# Mutations in a nanobody directed at an HxlR-family regulator

The nanobody covered a surface of helices and adjoining loops on an HxlR-family transcriptional regulator from Streptomyces. Exposed leucines and a tryptophan lay there alongside polar and charged side chains. All structures and binding effects described here were computed, and however reasonable they appear, none was measured.

Target sequence: MCGLDFDSEGRRLLDQLFDKWSLLVLEALCDRPRRFNELRQHLPAITPKSLTTCLRRLERNGVIERLVVSTDPVAIEYRITDLGRSLEAPLQAMLRWVVDHLEVVEAARSDYDERRTRSEQTRLAS

Starting nanobody: QVQLQESGGGLVQAGGSLRLSCAASGNIFSSGPVGWYRQAPGKEREFVAAIHRIGLTTYADSVKGRFTISRDNAKNTVYLQMNSLKPEDTAVYYCASDDQKYWGQGTQVTVSS

In silico complex, binder last:
Amino acid sequence: MCGLDFDSEGRRLLDQLFDKWSLLVLEALCDRPRRFNELRQHLPAITPKSLTTCLRRLERNGVIERLVVSTDPVAIEYRITDLGRSLEAPLQAMLRWVVDHLEVVEAARSDYDERRTRSEQTRLAS
Amino acid sequence: QVQLQESGGGLVQAGGSLRLSCAASGNIFSSGPVGWYRQAPGKEREFVAAIHRIGLTTYADSVKGRFTISRDNAKNTVYLQMNSLKPEDTAVYYCASDDQKYWGQGTQVTVSS
Repeated sequence: MCGLDFDSEGRRLLDQLFDKWSLLVLEALCDRPRRFNELRQHLPAITPKSLTTCLRRLERNGVIERLVVSTDPVAIEYRITDLGRSLEAPLQAMLRWVVDHLEVVEAARSDYDERRTRSEQTRLAS
Repeated sequence: QVQLQESGGGLVQAGGSLRLSCAASGNIFSSGPVGWYRQAPGKEREFVAAIHRIGLTTYADSVKGRFTISRDNAKNTVYLQMNSLKPEDTAVYYCASDDQKYWGQGTQVTVSS
């Protein structure tokens, strides 16, 4: 962050890659290629529309690919690319940070909430 | 082969709380997310909550803010904390793993008005 220069294209890429569904789809594809309905089974909370939108976005960004594996009948698999796999290291680093600092973050939130409660009580009393 | 066993169900008044447990005989997290599902009489089984290997959680809209899924890796167990229970939450609750390949036998939750 400090010293990094992000433009609007970099911000859009971060937003598209680090949303909840994108992360869960990438995790699901790390083990093996999966068909659309296998992804829905792996992610039972997602709607078909949301999954379709997510897969198109990930494909457009080159982190997954869509492969026709049969044409009679048509069968389609989604597969993580080498570019997509390269996200594992930064994701693992971010998740490690969360695990290591959750208590500190929770303490900061409590302190903030207490200050706001005190400030609100002072305003109402004045 | 994974065997799953739910516990913690029972009768509770509306507004009350229960905590369900899903214990596994094998590594519950090695093959993907673990989820809770429920089935009310005369209805289809529906998704409630899931916890993924990377720690992210998902919830059905009907339970968001009231239910919390969590895990204890040392005990190989997944929990569903159910708060602010409503009569509509009455159902048999099942845990499932391996993309719903393995299911527990279910535990009854009954919420009286």

Residues are numbered sequentially along each chain, without an antibody numbering scheme. Each trial mutated the reference, meaning the best nanobody so far.

At the start, binder CDR2 met target Lys20, Trp21, Leu23, Leu24, Glu27 and Ala45. CDR3 engaged target Arg34, Gln41 and His42, with CDR1 also touching His42. The binder's framework residue Phe47 rested on target Pro44 and Ala45.

## Trial 1: proline 33 to leucine, arginine 53 to lysine, glutamine 100 to histidine

Predicted affinity was far lower with these three mutations, and the starting design remained the reference. Binder Pro33 had rested against target His42, Arg53 had formed a salt bridge with target Glu27, and Gln100 had hydrogen bonded to the target's Gln41 backbone. Lysine kept the charge but offered fewer hydrogen-bond donors. No reliable complex was obtained, and the three effects could not be separated.

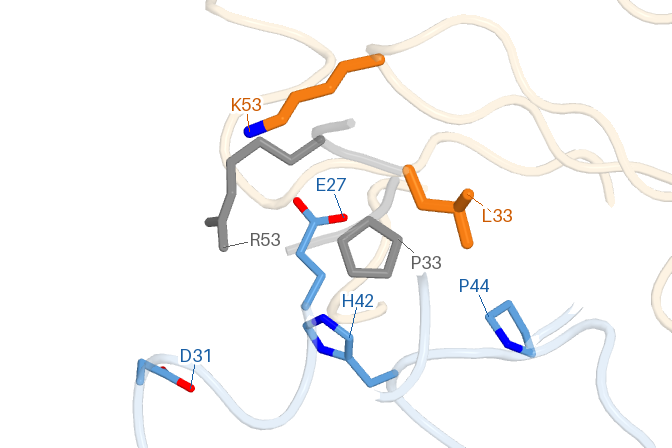
Binder Pro33 to leucine and Arg53 to lysine near target Glu27 and His42, with old side chains gray, new ones orange and target residues blue. Here and below, any dashes link polar atoms that lie close in one sampled model; the text follows the consensus of the predictions, so the two can differ.

## Trial 2: arginine 53 to tyrosine, leucine 56 to isoleucine, threonine 58 to isoleucine

These CDR2 mutations were predicted to destabilize the complex severely and were dropped. Tyrosine removed the charge that had paired with target Glu27. Binder Leu56 had lain against target Leu23 and Leu24, and Thr58 against target Trp21 and Ala45. Isoleucine suited those nonpolar partners chemically, though perhaps not in shape. The variant could not be placed with confidence.

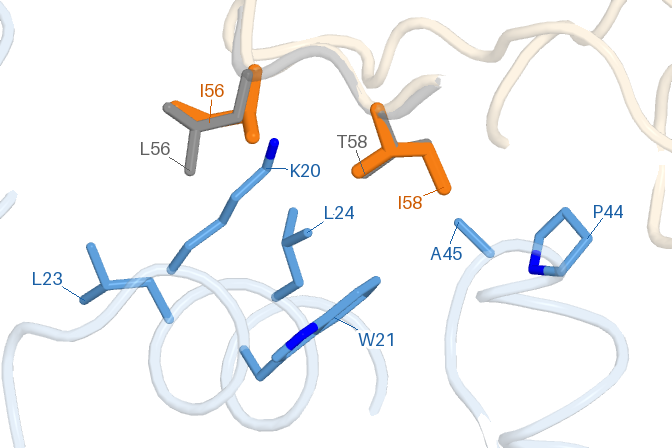
Binder Leu56 and Thr58 to isoleucine, overlaid on the reference pose by target Trp21, Leu23, Leu24 and Ala45.

## Trial 3: threonine 58 to isoleucine

Isoleucine 58 alone was predicted to diminish binding sharply, so threonine stayed. The contacts with target Trp21 and Ala45 gave way to an uncertain binding mode. Isoleucine retained threonine's branching but replaced its hydroxyl with an ethyl group, suggesting that the site needed the smaller size, the polarity or both.

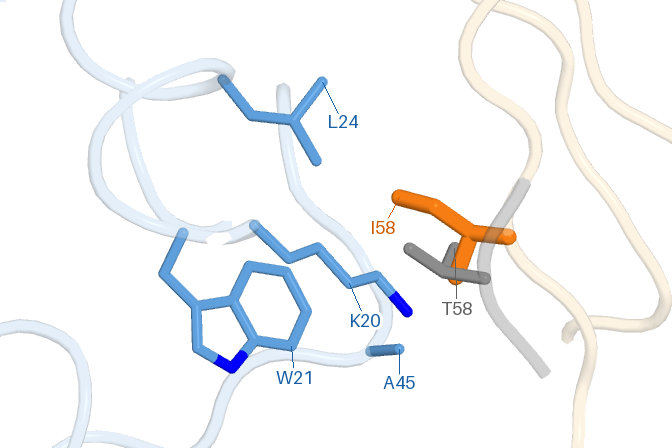
Binder Thr58 to isoleucine beside target Trp21 and Ala45.

## Trial 4: glycine 32 to serine, proline 33 to phenylalanine, leucine 56 to asparagine

Predicted binding was greatly reduced, and the set was discarded. In CDR1, Gly32 had grazed target His42 and Pro33 had sat against it. Replacing both could have reshaped the loop, while Asn56 offered a polar amide to the nonpolar target Leu23 and Leu24. Without a dependable structure, neither explanation could be singled out.

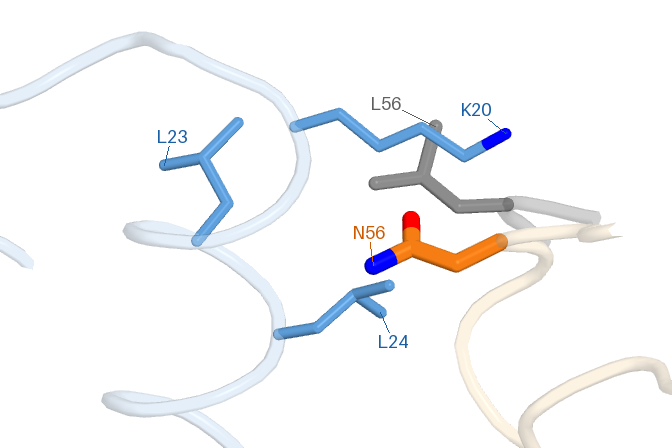
Binder Leu56 to asparagine, overlaid on the reference pose by target Leu23 and Leu24.

## Trial 5: isoleucine 54 to methionine, threonine 57 to glutamate, aspartate 99 to tyrosine

This combination gave much lower predicted affinity and was not kept. Binder Ile54 had contacted target Glu27, and the Thr57 backbone had hydrogen bonded to target Lys20. In CDR3, Asp99 had formed a salt bridge with target Arg34 and hydrogen bonds with target Gln41 and His42. Tyrosine could not supply that charge, one possible reason why no credible arrangement emerged.

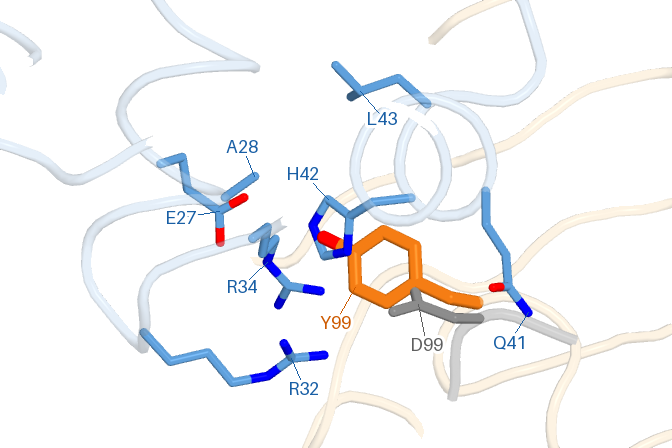
Binder Asp99 to tyrosine, overlaid on the reference pose by target Arg34, Gln41 and His42.

## Trial 6: proline 33 to serine, arginine 53 to serine, threonine 58 to glutamate

A large destabilization of the complex was predicted, leaving the reference in place. The serines removed the proline ring beside target His42 and the positive charge facing target Glu27. Glu58 brought a carboxylate to the nonpolar neighborhood of target Trp21 and Ala45. Any of these could have contributed, since the new contacts were unresolved.

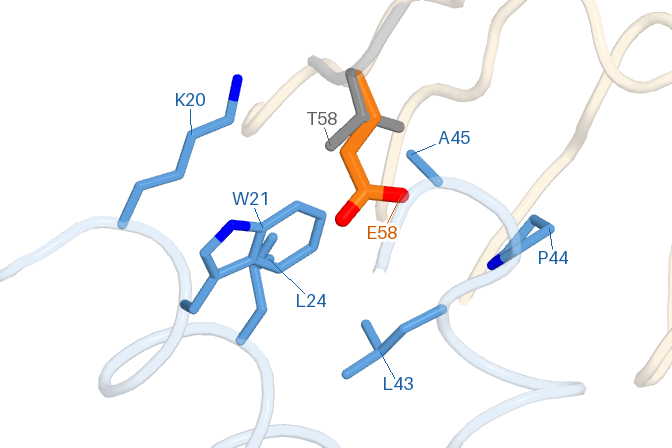
Binder Thr58 to glutamate, overlaid on the reference pose by target Trp21 and Ala45.

## Trial 7: isoleucine 54 to alanine, threonine 58 to leucine, aspartate 99 to asparagine

The three mutations were predicted to diminish binding greatly and were rejected. Alanine shortened the side chain touching target Glu27, and leucine enlarged the one against target Trp21 and Ala45. Asparagine kept aspartate's shape but lacked the charge for a salt bridge with target Arg34. The modelled complex was too uncertain to apportion the loss.

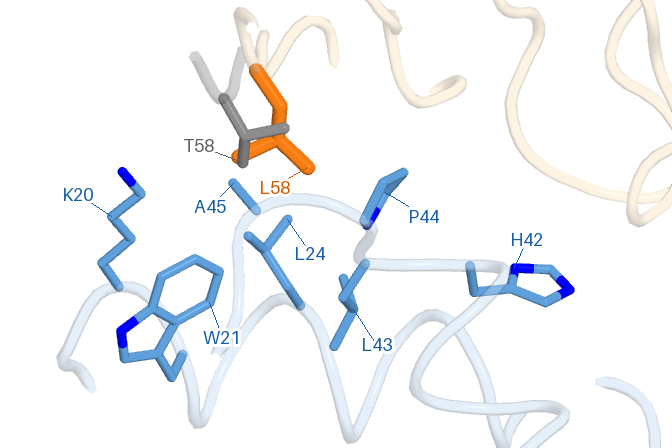
Binder Thr58 to leucine near target Trp21, Leu24 and Ala45.

## Trial 8: serine 31 to lysine

Lysine 31 was predicted to boost binding, and this variant became the reference. Neither serine nor lysine at this CDR1 position touched the target consistently, so direct contacts did not explain the gain. An indirect effect of charge or loop conformation was possible. In the new reference, binder Arg53 and Ile54 made only faint contact with the target.

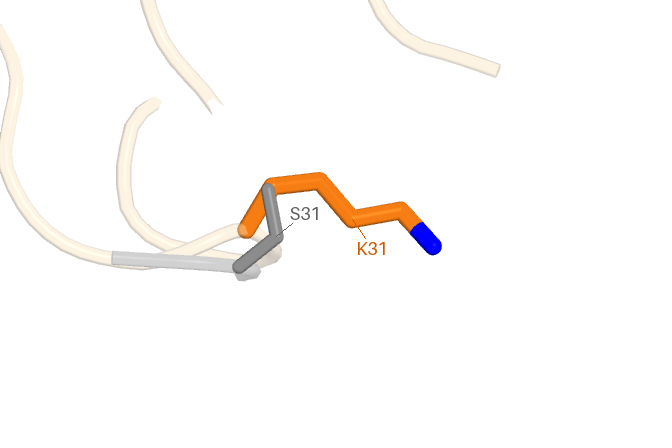
Binder Ser31 to lysine, with no target residue close enough to be drawn.

## Trial 9: histidine 52 to serine, leucine 56 to glutamate, threonine 58 to isoleucine

Predicted affinity was far lower than for the Lys31 reference, which was retained. In CDR2, His52 had leaned on target Leu24, and Leu56 on target Leu23 and Leu24. A small serine and a charged glutamate were probably poor partners for these leucines. However, the variant had no trustworthy structure and also carried Ile58, already unfavorable alone.

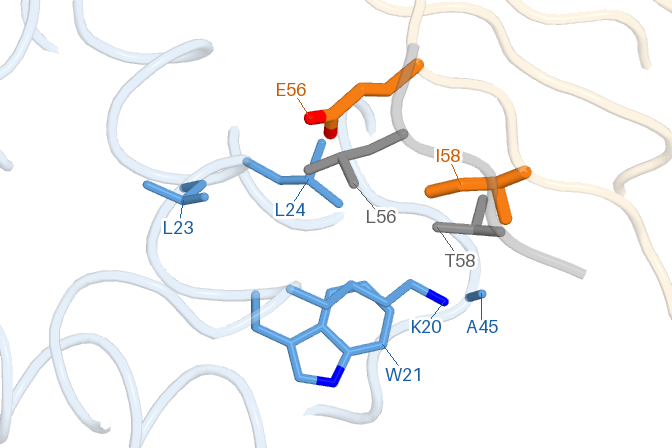
Binder Thr58 to isoleucine and Leu56 to glutamate near target Trp21, Leu23, Leu24 and Ala45.

## Trial 10: histidine 52 to lysine

Lysine 52 was predicted to destabilize the complex strongly and was set aside. It replaced a compact ring against target Leu24 with a flexible, charged chain, and no well-defined binding mode remained. Losing the ring or placing a charge beside the leucine may have been responsible.

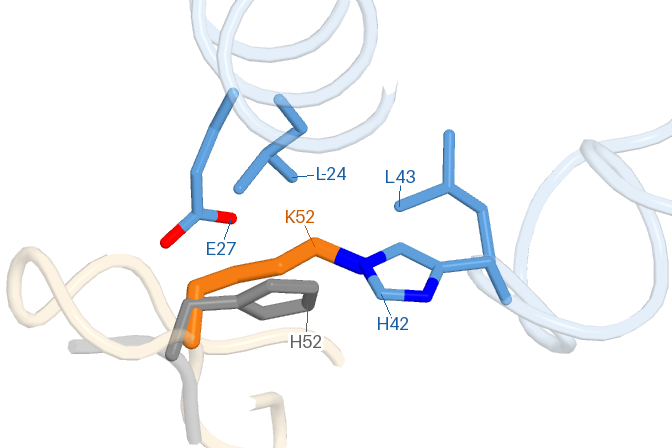
Binder His52 to lysine, overlaid on the reference pose by target Leu24, Glu27 and His42.

## Trial 11: proline 33 to alanine, histidine 52 to phenylalanine, aspartate 99 to glycine

Predicted binding was again much reduced, and the reference stood. Phenylalanine preserved a ring for target Leu24, but alanine trimmed the residue against target His42, and glycine deleted the carboxylate paired with target Arg34. With two other mutations present and no reliable placement, the trial said little about Phe52 itself.

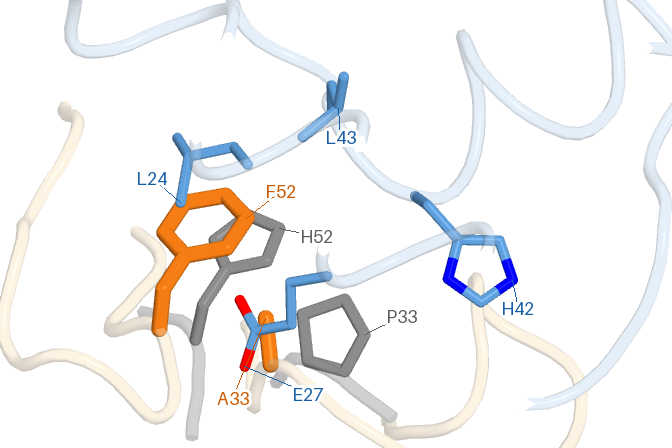
Binder His52 to phenylalanine and Pro33 to alanine near target Leu24 and His42.

## Trial 12: isoleucine 54 to tyrosine

Predicted affinity was lower with tyrosine 54, so isoleucine was kept. Ile54 had only brushed target Leu23, Glu27 and Leu95. The tyrosine reached target Leu91, Gln92 and Leu95, and binder Arg53 settled against target Glu27. These added contacts did not explain the decline, although the bulky ring or its hydroxyl may have carried a cost.

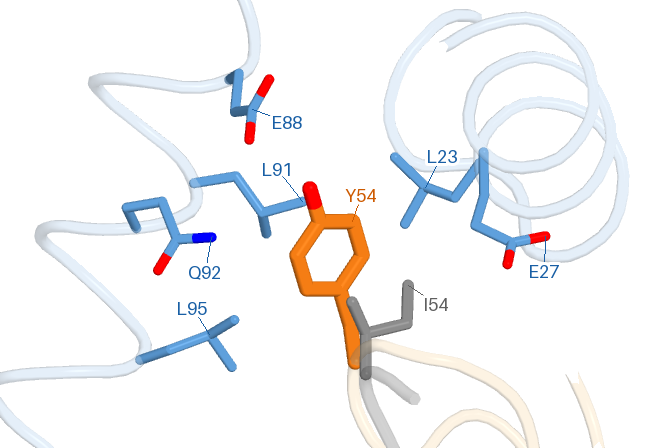
Binder Ile54 to tyrosine near target Leu91, Gln92 and Leu95.

## Trial 13: arginine 53 to asparagine

Asparagine 53 was predicted to diminish binding and was not adopted. Both side chains made only marginal contact with target Glu27, so the contacts offered little explanation. A long, positive arginine may still have suited this acidic neighbor better than a short, neutral amide.

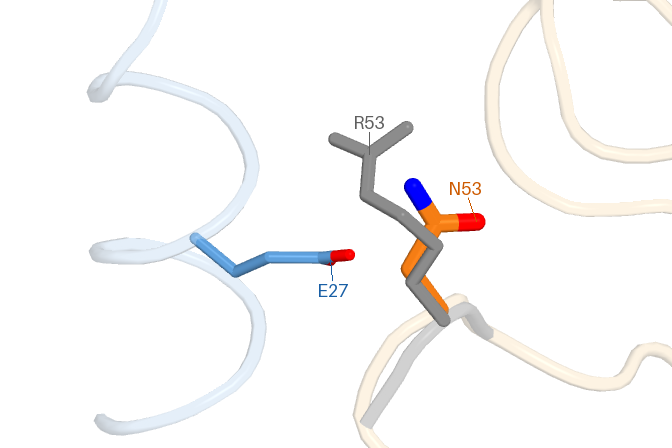
Binder Arg53 to asparagine beside target Glu27.

## Trial 14: isoleucine 54 to leucine, threonine 57 to tyrosine, threonine 58 to valine

Together these mutations were predicted to destabilize the complex severely, and none was carried forward. Leucine reshaped a side chain that had scarcely met the target. Thr57 had bonded to target Lys20 through its backbone, which tyrosine could in principle still do. Valine matched Thr58 in size beside target Trp21 and Ala45 but lacked the hydroxyl. The binding mode became uncertain, with no single cause identifiable.

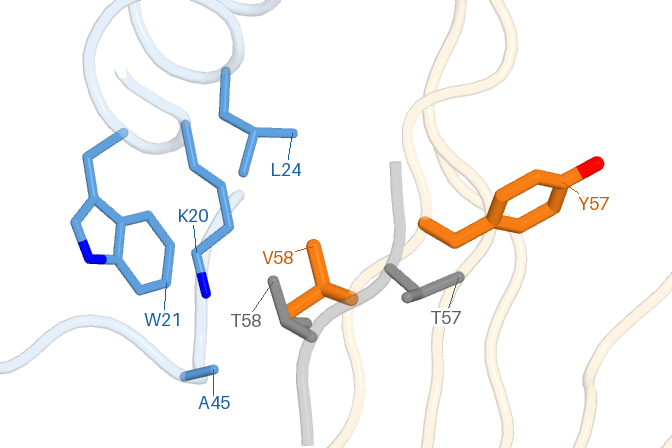
Binder Thr58 to valine and Thr57 to tyrosine near target Lys20, Trp21 and Ala45.

## Trial 15: phenylalanine 29 to serine

Predicted binding was essentially unchanged with serine 29, and the reference was not replaced. Neither residue at this CDR1 position made lasting contact with the target, consistent with the aromatic ring being dispensable for the interface.

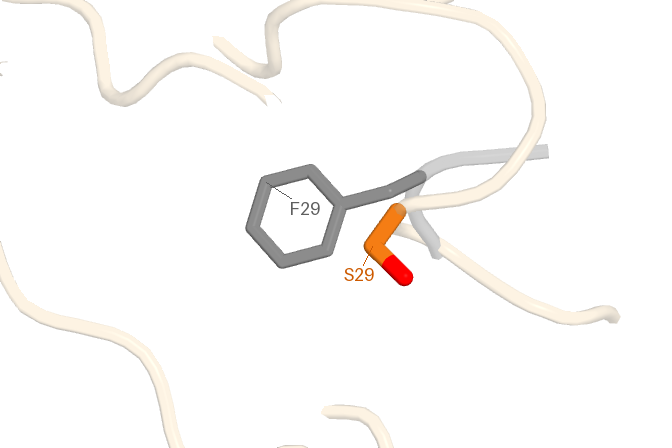
Binder Phe29 to serine, with no target residue near enough to appear.

## Trial 16: threonine 58 to tryptophan

Tryptophan 58 gave far lower predicted affinity and was discarded. Threonine had fitted against target Trp21 and Ala45, whereas the variant could not be positioned reliably. As with isoleucine, a larger side chain lacking the hydroxyl appeared unsuited to this site.

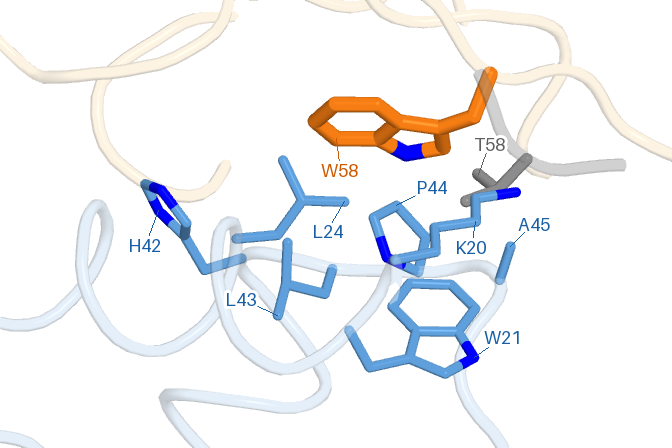
Binder Thr58 to tryptophan near target Trp21, Leu24 and Ala45.

## Trial 17: aspartate 99 to isoleucine

With isoleucine 99, predicted binding was sharply reduced, so aspartate remained. A hydrocarbon side chain could neither pair with target Arg34 nor hydrogen bond to target His42, and no convincing complex was found. This single mutation supported the inference that Asp99 anchored CDR3.

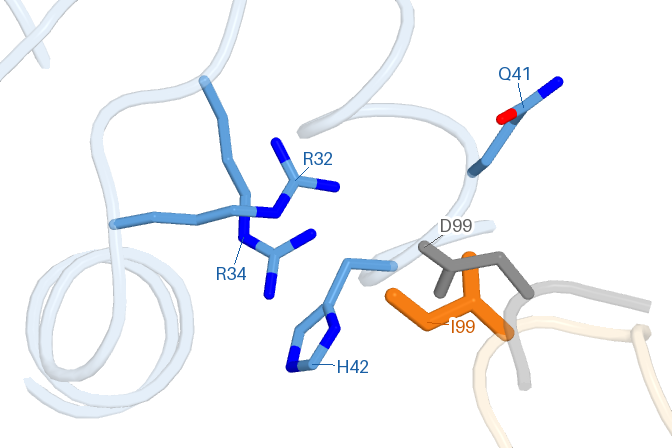
Binder Asp99 to isoleucine near target Arg34, Gln41 and His42.

## Trial 18: phenylalanine 29 to serine, histidine 52 to tyrosine, isoleucine 54 to leucine

This set was predicted to stabilize the complex and became the reference. Tyr52 kept histidine's contact with target Leu24, extended to target His42 and Leu43, and hydrogen bonded to the His42 backbone. Leu54 nestled against target Leu91, and binder Arg53 gained close contact and a backbone hydrogen bond with target Glu27. Ser29, neutral when tried alone, still had no consistent partner. The CDR2 mutations therefore seemed the likelier source of the gain, but neither was tested singly.

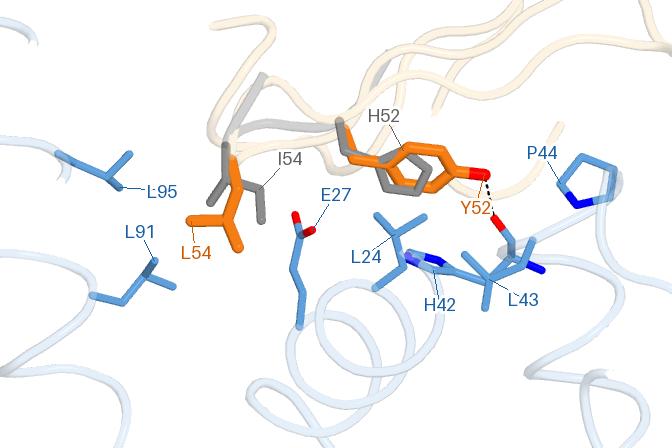
Binder His52 to tyrosine and Ile54 to leucine near target Leu24, His42, Leu43 and Leu91.

## The final design

The best design overall came from trial 18 and carried Ser29, Lys31, Tyr52 and Leu54. Its predicted affinity was far higher than that of the starting nanobody, although its interface was modelled with only moderate confidence.

Final nanobody: QVQLQESGGGLVQAGGSLRLSCAASGNISSKGPVGWYRQAPGKEREFVAAIYRLGLTTYADSVKGRFTISRDNAKNTVYLQMNSLKPEDTAVYYCASDDQKYWGQGTQVTVSS

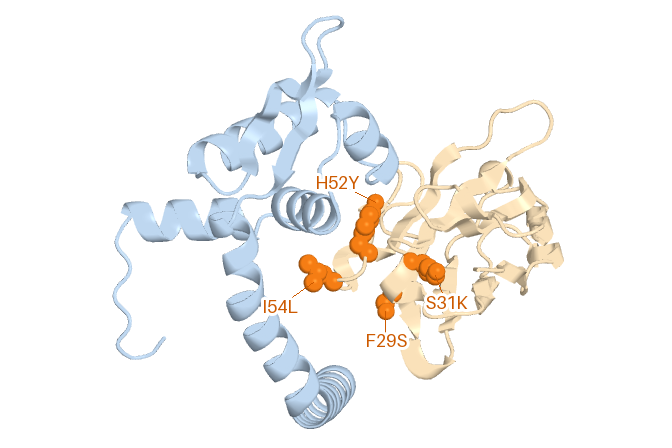
The final complex, with the target pale blue, the binder pale orange and side chains differing from the start as orange spheres.

## What the target wants from a binder

The predictions favored an interface carried by CDR2 and a CDR3 anchor. The clearest preferences were binder Thr58, small and polar against target Trp21 and Ala45, and Asp99, whose carboxylate paired with target Arg34 beside Gln41 and His42. Binder Arg53 supplied a long, positive side chain that formed salt bridges with target Glu27 and Asp31 in the final model.

The favored combination also placed a hydrogen-bonding aromatic ring at binder position 52, spanning target Leu24 and His42, and a leucine at 54 against target Leu91. It retained Leu56 on target Leu23 and Leu24, Pro33 on target His42, Phe47 on target Pro44 and Ala45, and the Thr57 backbone bond to target Lys20, although none of these was tested alone. Lysine was favored at 31 despite lacking a steady contact.

The predictions argued against larger hydrophobic residues at binder position 58, isoleucine at 99, lysine at 52, asparagine at 53 and tyrosine at 54, where extra contacts did not bring higher predicted affinity.